Variants of a minibinder against a Legionellales HIT domain-containing protein

The target was a HIT domain-containing protein from Legionellales.

Target sequence: MFSIDERILNSSVFVCESRLSTVLVKNDSRFPWLLLVPRVEGVQEITQLSPKQQLVLMEEIDLFSRVLQACCEPDKLNIGALGNIVSQLHIHIVARFKTDIAWPHSVWQPLADSCSYDLQTLEIFIGRIKEQITCLSRPADLLLFPK

Starting binder sequence: GLSPKEQRIVKLGKKALKKFKALAKVVRENRGDKNPDNLDYNLDFVNTSDEILDKEDEARDAMDELFAEMA

The two are predicted to dock like this:
Amino acid sequence: MFSIDERILNSSVFVCESRLSTVLVKNDSRFPWLLLVPRVEGVQEITQLSPKQQLVLMEEIDLFSRVLQACCEPDKLNIGALGNIVSQLHIHIVARFKTDIAWPHSVWQPLADSCSYDLQTLEIFIGRIKEQITCLSRPADLLLFPK
Amino acid sequence: GLSPKEQRIVKLGKKALKKFKALAKVVRENRGDKNPDNLDYNLDFVNTSDEILDKEDEARDAMDELFAEMA
């Protein structure tokens, strides 16, 4: 049975299910930040996914990167799979700005504690994400969105 | 009666429905003990196998074919 590590769940908010991944927003208002968690039990590394799963994951990284770009118009994206603290495979997609508090350094270093979103701002952000998924997805893909 | 285009749309719609029923069957066979119809935050989800991805490809292709005929 597949489940998501509680440390991911406790630090993020659900957005949608894609073909392979559960998609979440990391609850840190300092950086627009998506997590893709492939729904494959026991996987810690991309190399443990099947070739088909890897292809779908790459398609999802591309889609959600484009979604984040449309929502935020960042200066750069930072994309990574680390796993040094939470070993369950999860892909980070982070919108970076030359004005953000970590530039030009990574967000995966020790920083001050994160700032949670207020609920209204988070709901607006998730709504914008879902709108861009609709614009950038195939019509058939819309049948996979949760309520 | 139905025009030839309308007949193709009905046929493609039936095909798409069949593909989604097959997908739903595979998803149910791979779900855990949790309620899979509730996709709210904190739900355990179905392990996404190659079979599920393949059935999704089939359903998506059928929908694409239907949408192209309806255009």
């Amino acid at each position: 049975m597949f489940s998501i590590d509680e440390r991911i769940l406790n630090s993020s908010v659900f957005v949608c299910e894609s073909r392979l991944s559960t998609v979440l927003v990391k609850n840190d208002s300092r950086f627009p930040w998506l997590l893709l968690v492939p729904r494959v039990e026991g996987v810690q590394e991309i190399t443990q996914l099947s070739p088909k799963q890897q292809l779908v994951l790459m398609e999802e990284i591309d889609l959600f990167s484009r979604v984040l770009q449309a929502c935020c118009e960042p200066d750069k994206l930072n994309i990574g799979a680390l796993g040094n603290i939470v070993s369950q495979l999860h892909i980070h997609i982070v919108a970076r700005f030359k004005t953000d508090i970590a530039w030009p350094h990574s967000v995966w270093q020790p920083l001050a504690d994160s700032c949670s979103y207020d609920l209204q701002t988070l709901e607006i952000f998730i709504g914008r994400i879902k709108e861009q998924i609709t614009c950038l997805s195939r019509p058939a893909d819309l049948l996979l969105f949760p309520k | 009666g139905l025009s030839p285009k309308e007949q193709r749309i009905v046929k493609l719609g039936k095909k798409a429905l069949k593909k989604f029923k097959a997908l739903a069957k595979v998803v149910r066979e791979n779900r855990g003990d949790k309620n899979p119809d509730n996709l709210d935050y904190n739900l355990d989800f179905v392990n996404t196998s190659d079979e599920i991805l393949d059935k999704e490809d089939e359903a998506r292709d059928a929908m694409d074919e239907l949408f192209a005929e309806m255009a």

All structures and outcomes below are computed predictions about the interface, and none has been checked by experiment.

1. Asp50Trp was predicted to be severely damaging relative to the starting design, the first parent. Asp50, in the binder's second helix, had hydrogen-bonded to target Ser50 and rested against target Lys52. With tryptophan there, the binder could not be placed reliably on the target. A small, acidic side chain suits a site beside a hydroxyl and a lysine, and the bulky indole probably fitted neither the space nor its polarity.

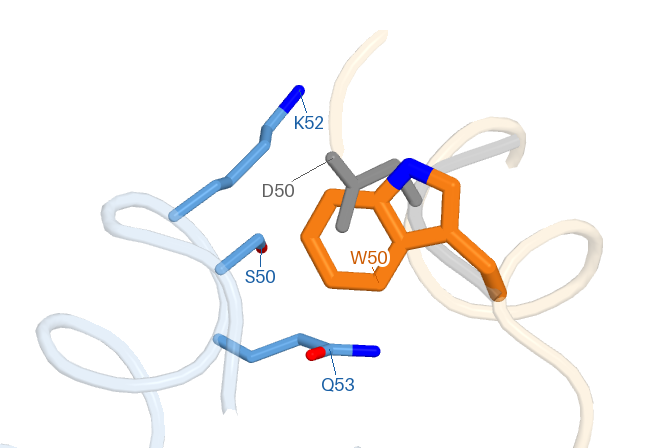
Binder mutation Asp50Trp is shown with the old side chain in gray, the new one in orange, and target Ser50, Lys52 and Gln53 in blue. Throughout, dashed lines are the polar contacts of just the one model drawn; the text counts only contacts that most of the models share.

2. Leu53Ser was also predicted to do great damage. In the parent, this second-helix leucine lay against target Arg19, Lys52, Gln53 and Val56, while its backbone hydrogen-bonded to Arg19. The mutant had no dependable bound arrangement. Serine offers the same backbone groups, so the likely loss was the hydrocarbon that covered the valine and the nonpolar stems of the longer target side chains.

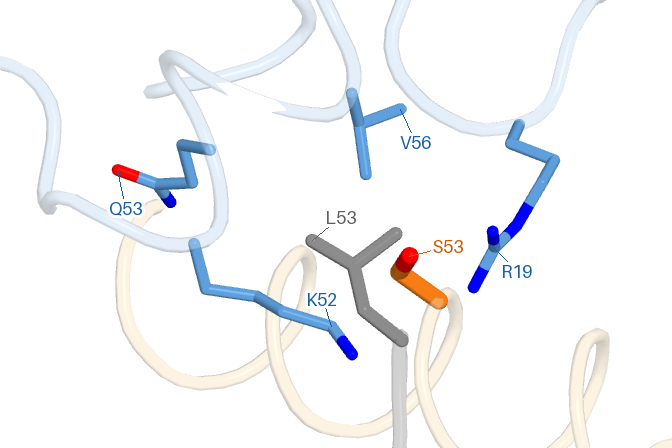
The Leu53Ser mutant is overlaid on the parent's pose beside target Arg19, Lys52, Gln53 and Val56.

3. For Phe45Gln+Leu53Tyr, the prediction was strongly damaging. Phe45, in the loop between the binder's helices, had touched target Glu17 and Arg39, and binder Leu53 had occupied the patch around target Val56. No convincing complex emerged with both replaced. Tyrosine may have been too large for the leucine site, although its effect could not be separated from that of the loop mutation.

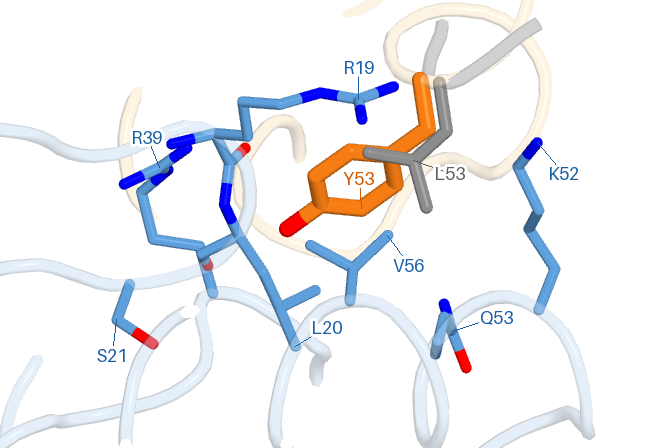
Leu53Tyr is superimposed on the parent's pose, among target residues including Arg19, Leu20, Lys52, Gln53 and Val56.

4. Leu53Asn+Glu56Thr was predicted to be highly damaging. Both of these second-helix residues had engaged target Arg19, the leucine through packing and a backbone hydrogen bond, and the glutamate through packing and a salt bridge. The mutant's position on the target was uncertain. Removing a nonpolar surface and a complementary charge together plausibly left that arginine poorly accommodated.

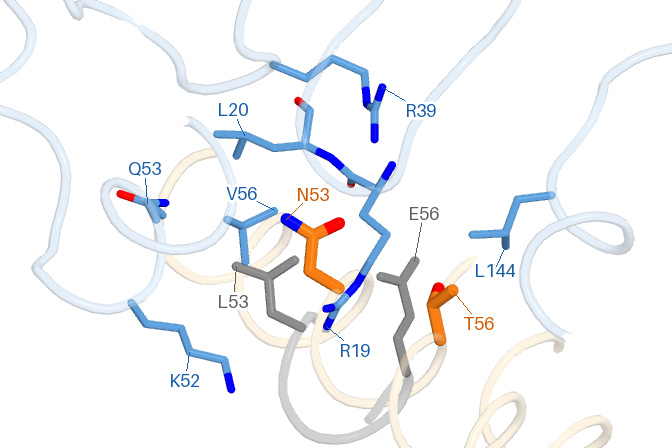
Leu53Asn+Glu56Thr is laid onto the parent's pose near target Arg19, Lys52, Gln53, Val56 and Leu144.

5. Asn47Tyr was predicted to be damaging, though less so than the preceding mutants. The binder's loop asparagine had formed a hydrogen bond to the backbone of target Glu41, and the tyrosine mutant gave no trustworthy binding geometry. A short amide can meet a main chain at close range, whereas tyrosine holds its polar group at the far end of a rigid ring, which may explain the penalty. The starting design remained the parent.

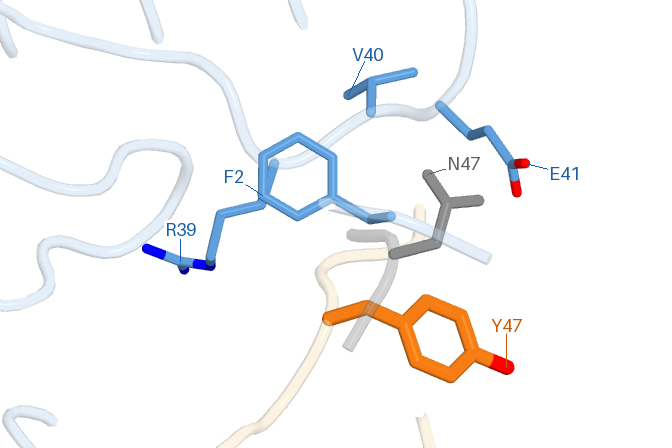
Asn47Tyr is shown with target Phe2, Arg39, Val40 and Glu41.

6. Asp44Ala was predicted to be advantageous, and this mutant became the parent. The loop aspartate had lain against target Met1, while the alanine only grazed target Glu17. Binder Phe45 moved from target Glu17 and Arg39 onto Met1. Farther away, binder Phe67 gained contact with target Ala140, and binder Arg60 stopped packing against target Arg19. Removing a carboxylate near an acidic target residue, and giving the methionine a nonpolar partner, may both have helped.

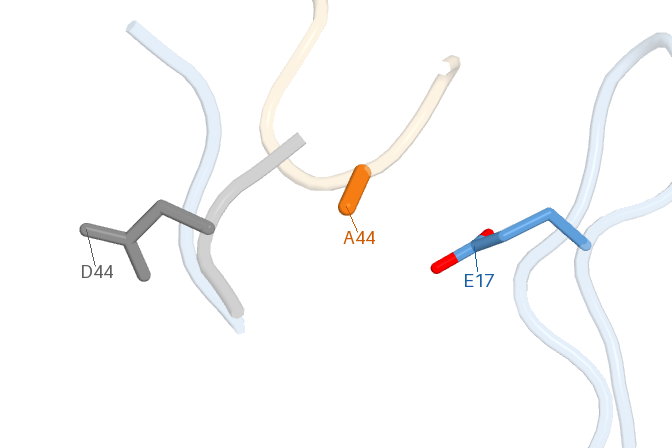
Asp44Ala is shown beside target Glu17, with the previous binder overlaid on the new pose.

7. Ala44Gly+Asn47Asp came out as severely damaging in the prediction. The glycine made no persistent contact with the target. The aspartate kept the hydrogen bond to the backbone of target Glu41 and touched target Val40, but it also set a negative charge close to that glutamate. Repulsion was a plausible cause, perhaps compounded by a looser loop, since a preserved hydrogen bond need not offset an unfavorable charge.

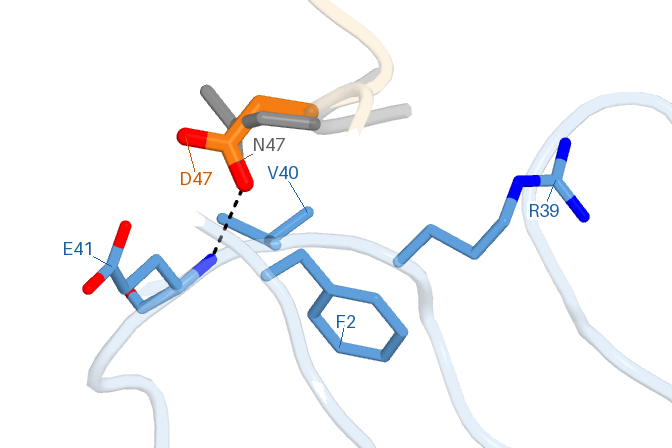
Asn47Asp appears alongside target Phe2, Arg39, Val40 and Glu41.

8. Asp50Gln+Arg60Gln was predicted to be very damaging. In the parent's second helix, Asp50 had hydrogen-bonded to target Ser50, and Arg60 had formed a salt bridge with target Asp141 while lying against target Leu144 and Phe145. No well-defined complex was obtained for the mutant. Glutamine can make hydrogen bonds but supplies neither original charge, and either substitution, or both, could have been responsible.

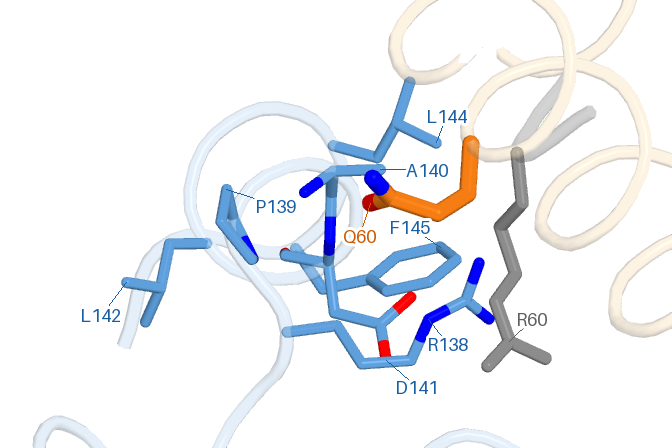
Arg60Gln is mapped onto the parent's pose near target Arg138, Asp141, Leu144 and Phe145.

9. With Tyr41Ile, the predicted effect was advantageous, and the mutation joined Asp44Ala in the parent. The loop tyrosine had contacted target Phe145. Isoleucine instead met target Leu144, and binder Ala44 settled more closely against target Glu17. A compact aliphatic side chain is a natural partner for leucine, and it may have let the loop sit better on the target.

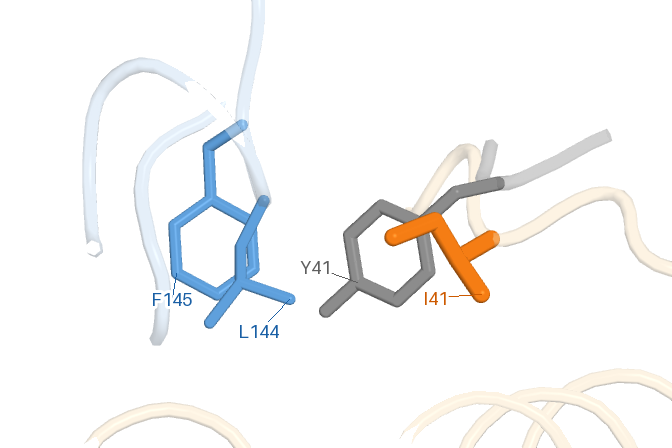
Tyr41Ile is shown next to target Leu144 and Phe145.

10. Arg60Tyr was predicted to be strongly damaging. The binder arginine had paired with target Asp141, despite lying near the like charges of target Arg19 and Arg138. Tyrosine rested on target Pro139 and Ala140 without that salt bridge, and binder Glu56, Ala59 and Met63 lost packing with the same end of the target. A new salt bridge from binder Asp40 to target Lys147 did not compensate. The arginine's interactions apparently outweighed the repulsion around it.

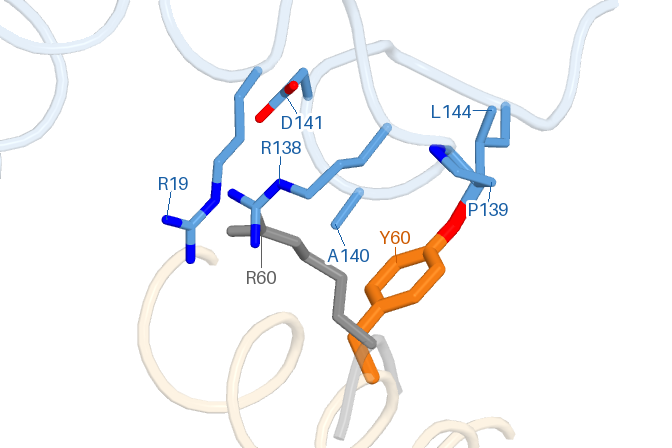
Arg60Tyr is shown with target Arg19, Arg138, Pro139, Ala140, Asp141 and Leu144.

11. Leu53Asn, this time alone, was predicted to be severely damaging. The parent's leucine still lay against target Arg19, Lys52, Gln53 and Val56, and the mutant lacked a reliable binding mode. Because binder Glu56 was retained, the asparagine was sufficient for a large loss in this background. It is close to leucine in size, which suggested that the site needed nonpolar character as well as a suitable volume.

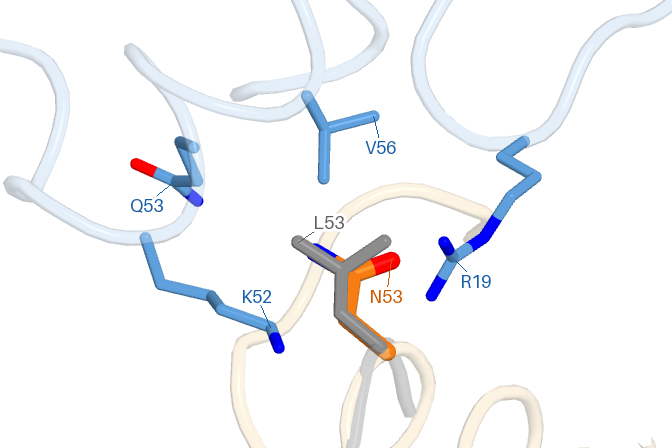
The Leu53Asn mutant is placed on the parent's pose beside target Arg19, Lys52, Gln53 and Val56.

12. Phe45Asn+Thr48Ile was predicted to be damaging. Binder Phe45 had packed against target Met1 and shared a main-chain hydrogen bond with target Phe2, whereas asparagine only brushed this region. Farther along the loop, isoleucine preserved the threonine's contact with target Leu20 and its backbone hydrogen bonds to target Arg39 and Gln53. Lacking a hydroxyl, however, it replaced the side-chain hydrogen bond to Arg39 with simple packing. The losses at either position might have accounted for the result.

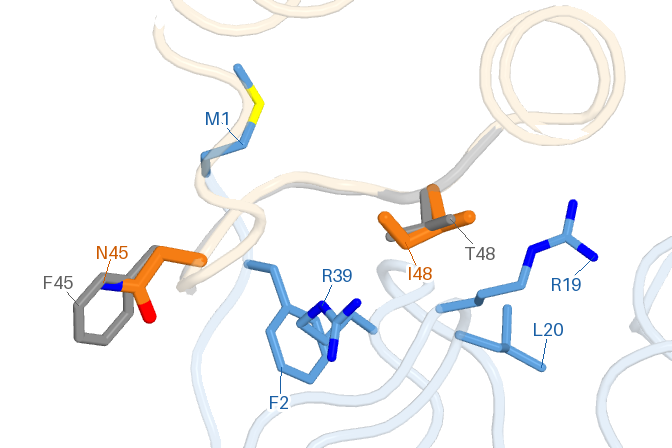
Phe45Asn+Thr48Ile is shown with target Met1, Phe2, Arg19, Leu20 and Arg39.

13. The prediction for Phe20Ala+Arg60Tyr was heavily damaging. Phe20, in the binder's first helix, had only skimmed target Leu144, and alanine made no lasting contact. The tyrosine hydrogen-bonded to the backbone of target Pro139 but again forfeited the salt bridge to target Asp141. The binder shifted, losing packing against target Arg19 and Glu17. Since Arg60Tyr alone had been very damaging to the same parent, little could be concluded about Phe20Ala.

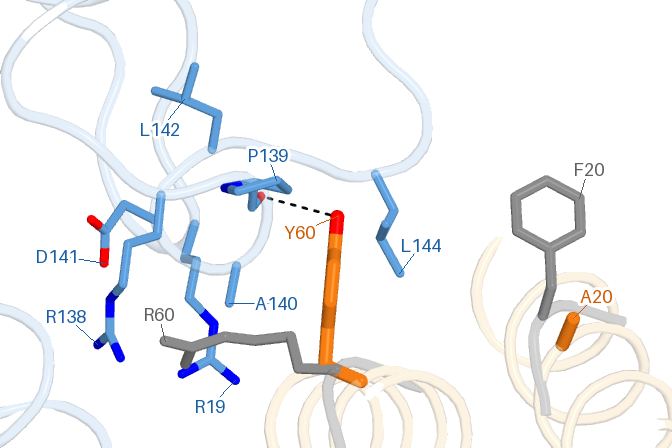
Phe20Ala+Arg60Tyr appears with target Arg19, Arg138, Pro139, Ala140, Asp141 and Leu144.

14. Asp64Pro was predicted to be highly damaging. The aspartate had formed a salt bridge with target Arg138, while proline had no stable target partner. Binder Ala59 and Met63 lost their respective contacts with target Leu144 and Ala140, and binder Glu56 exchanged target Phe145 for Leu142. Proline lacks the backbone amide hydrogen that a helix uses, so distortion of the second helix may have added to the cost of the missing charge.

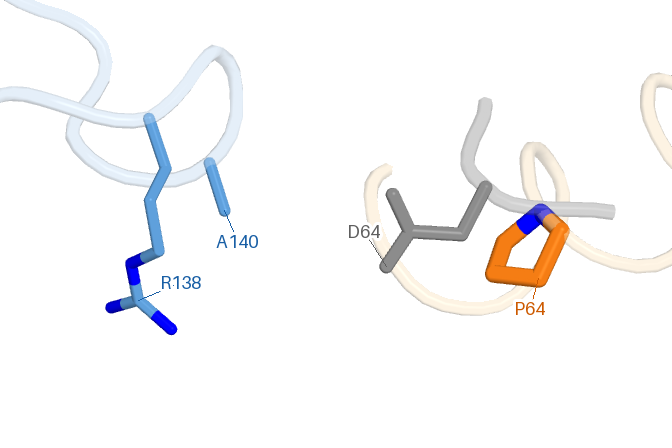
Asp64Pro is shown beside target Arg138 and Ala140.

15. Phe45Val+Asn47His had a damaging predicted effect. Valine retained the main-chain hydrogen bond to target Phe2 but gave up the packing against target Met1. Histidine still bonded to the backbone of target Glu41 and also touched target Val40, while binder Ala44 lost its packing against target Glu17. The larger ring or the branched valine may have disturbed the loop, but the contacts did not identify a cause.

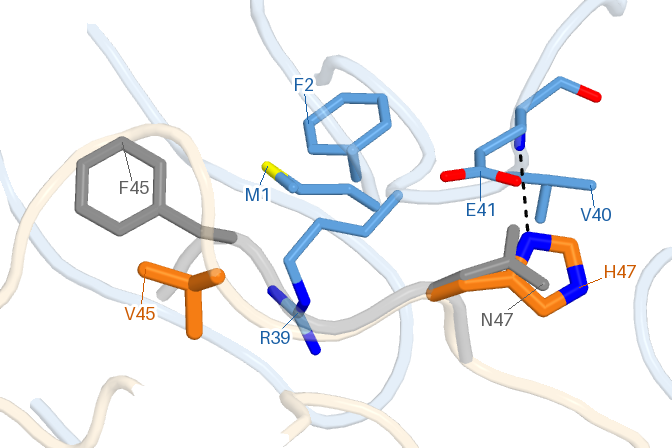
Phe45Val+Asn47His is shown with target Met1, Phe2, Arg39, Val40 and Glu41.

16. Asn30Ala+Phe45Gly was predicted to be advantageous, and both mutations were carried into the parent. Position 30, in the binder's first helix, had no persistent target contact before or after. Glycine kept the main-chain hydrogen bond to target Phe2 without packing against Met1, and binder Leu43 lost contact with target Arg19. These contacts did not explain the gain. Alanine may have stabilized the helix, or glycine may have eased the loop's backbone geometry, but neither was tested alone.

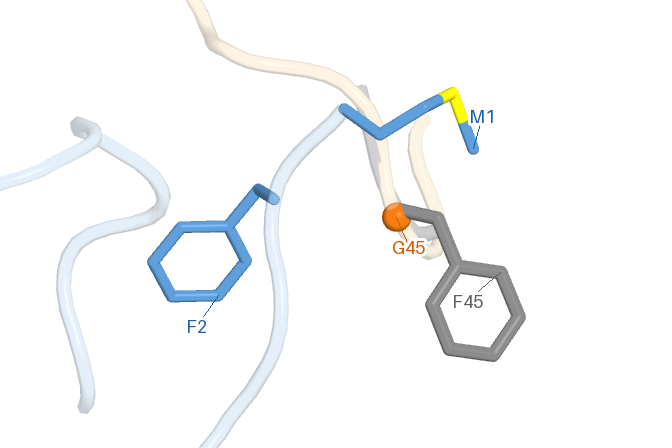
Phe45Gly is shown next to target Met1 and Phe2.

17. Gly45Tyr+Thr48Ile was predicted to be damaging, and the parent was kept. Tyrosine restored aromatic packing against target Met1 and maintained the bond to target Phe2. Isoleucine again removed the side-chain hydrogen bond to target Arg39, while binder Leu43 and Arg60 lost packing against target Arg39 and Ala140, respectively. Both mutants containing Thr48Ile had fared worse than their parents, hinting at a role for the hydroxyl, although each also altered binder position 45.

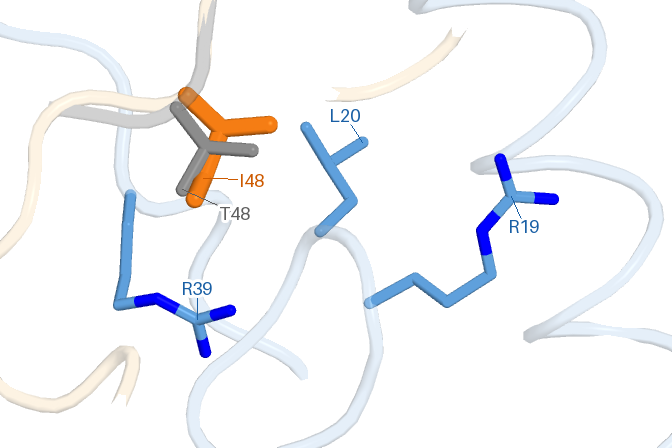
Thr48Ile is shown with target Arg19, Leu20 and Arg39.

The best design overall was mutant 16, which carried Asn30Ala+Tyr41Ile+Asp44Ala+Phe45Gly. Together these mutations were predicted to be strongly advantageous over the start, and the interface was modelled with confidence.

Final binder sequence: GLSPKEQRIVKLGKKALKKFKALAKVVREARGDKNPDNLDINLAGVNTSDEILDKEDEARDAMDELFAEMA

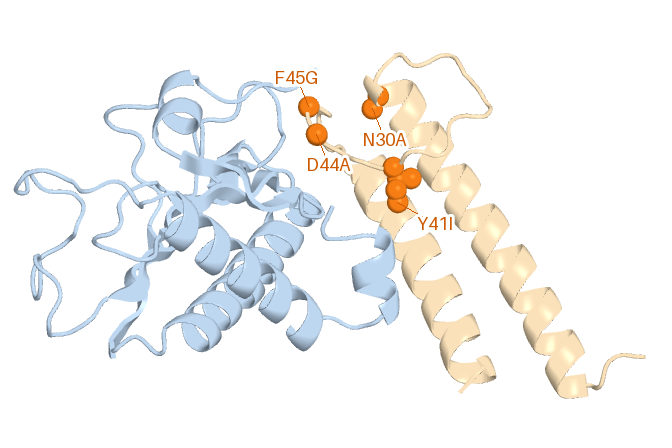
The whole final complex is shown with the target in pale blue, the binder in pale orange, and the side chains that differ from the start as orange spheres.

The predictions favored a binder whose second helix met the target's basic surface with acidic side chains around a leucine. Binder Leu53 covered the patch formed by target Arg19, Lys52, Gln53 and Val56. Binder Asp54, Glu56 and Asp57 supplied salt bridges to that lysine and arginine, and binder Asp50 hydrogen-bonded to target Ser50. Farther along, binder Arg60 and Asp64 paired with target Asp141 and Arg138, while nonpolar binder Ala59, Met63 and Phe67 covered the target stretch from Pro139 to Leu144. The roles of binder positions 54, 57, 59, 63 and 67 rested on modelled contacts alone, as they were never mutated.

In the binder loop, the predictions favored an aliphatic Ile41, a small uncharged Ala44, and short, neutral hydrogen-bonding residues at Asn47 and Thr48, facing target Glu41 and Arg39. Binder position 45 needed no side chain to bond to the backbone of target Phe2, and glycine was favored there in combination with Ala30. The changes to avoid in the binder, according to the predictions, were polar replacements for Leu53, bulky aromatics at positions 47, 50 and 60, and proline at position 64. Less certainly, they also argued against a negative charge at position 47 and against removing the hydroxyl of Thr48.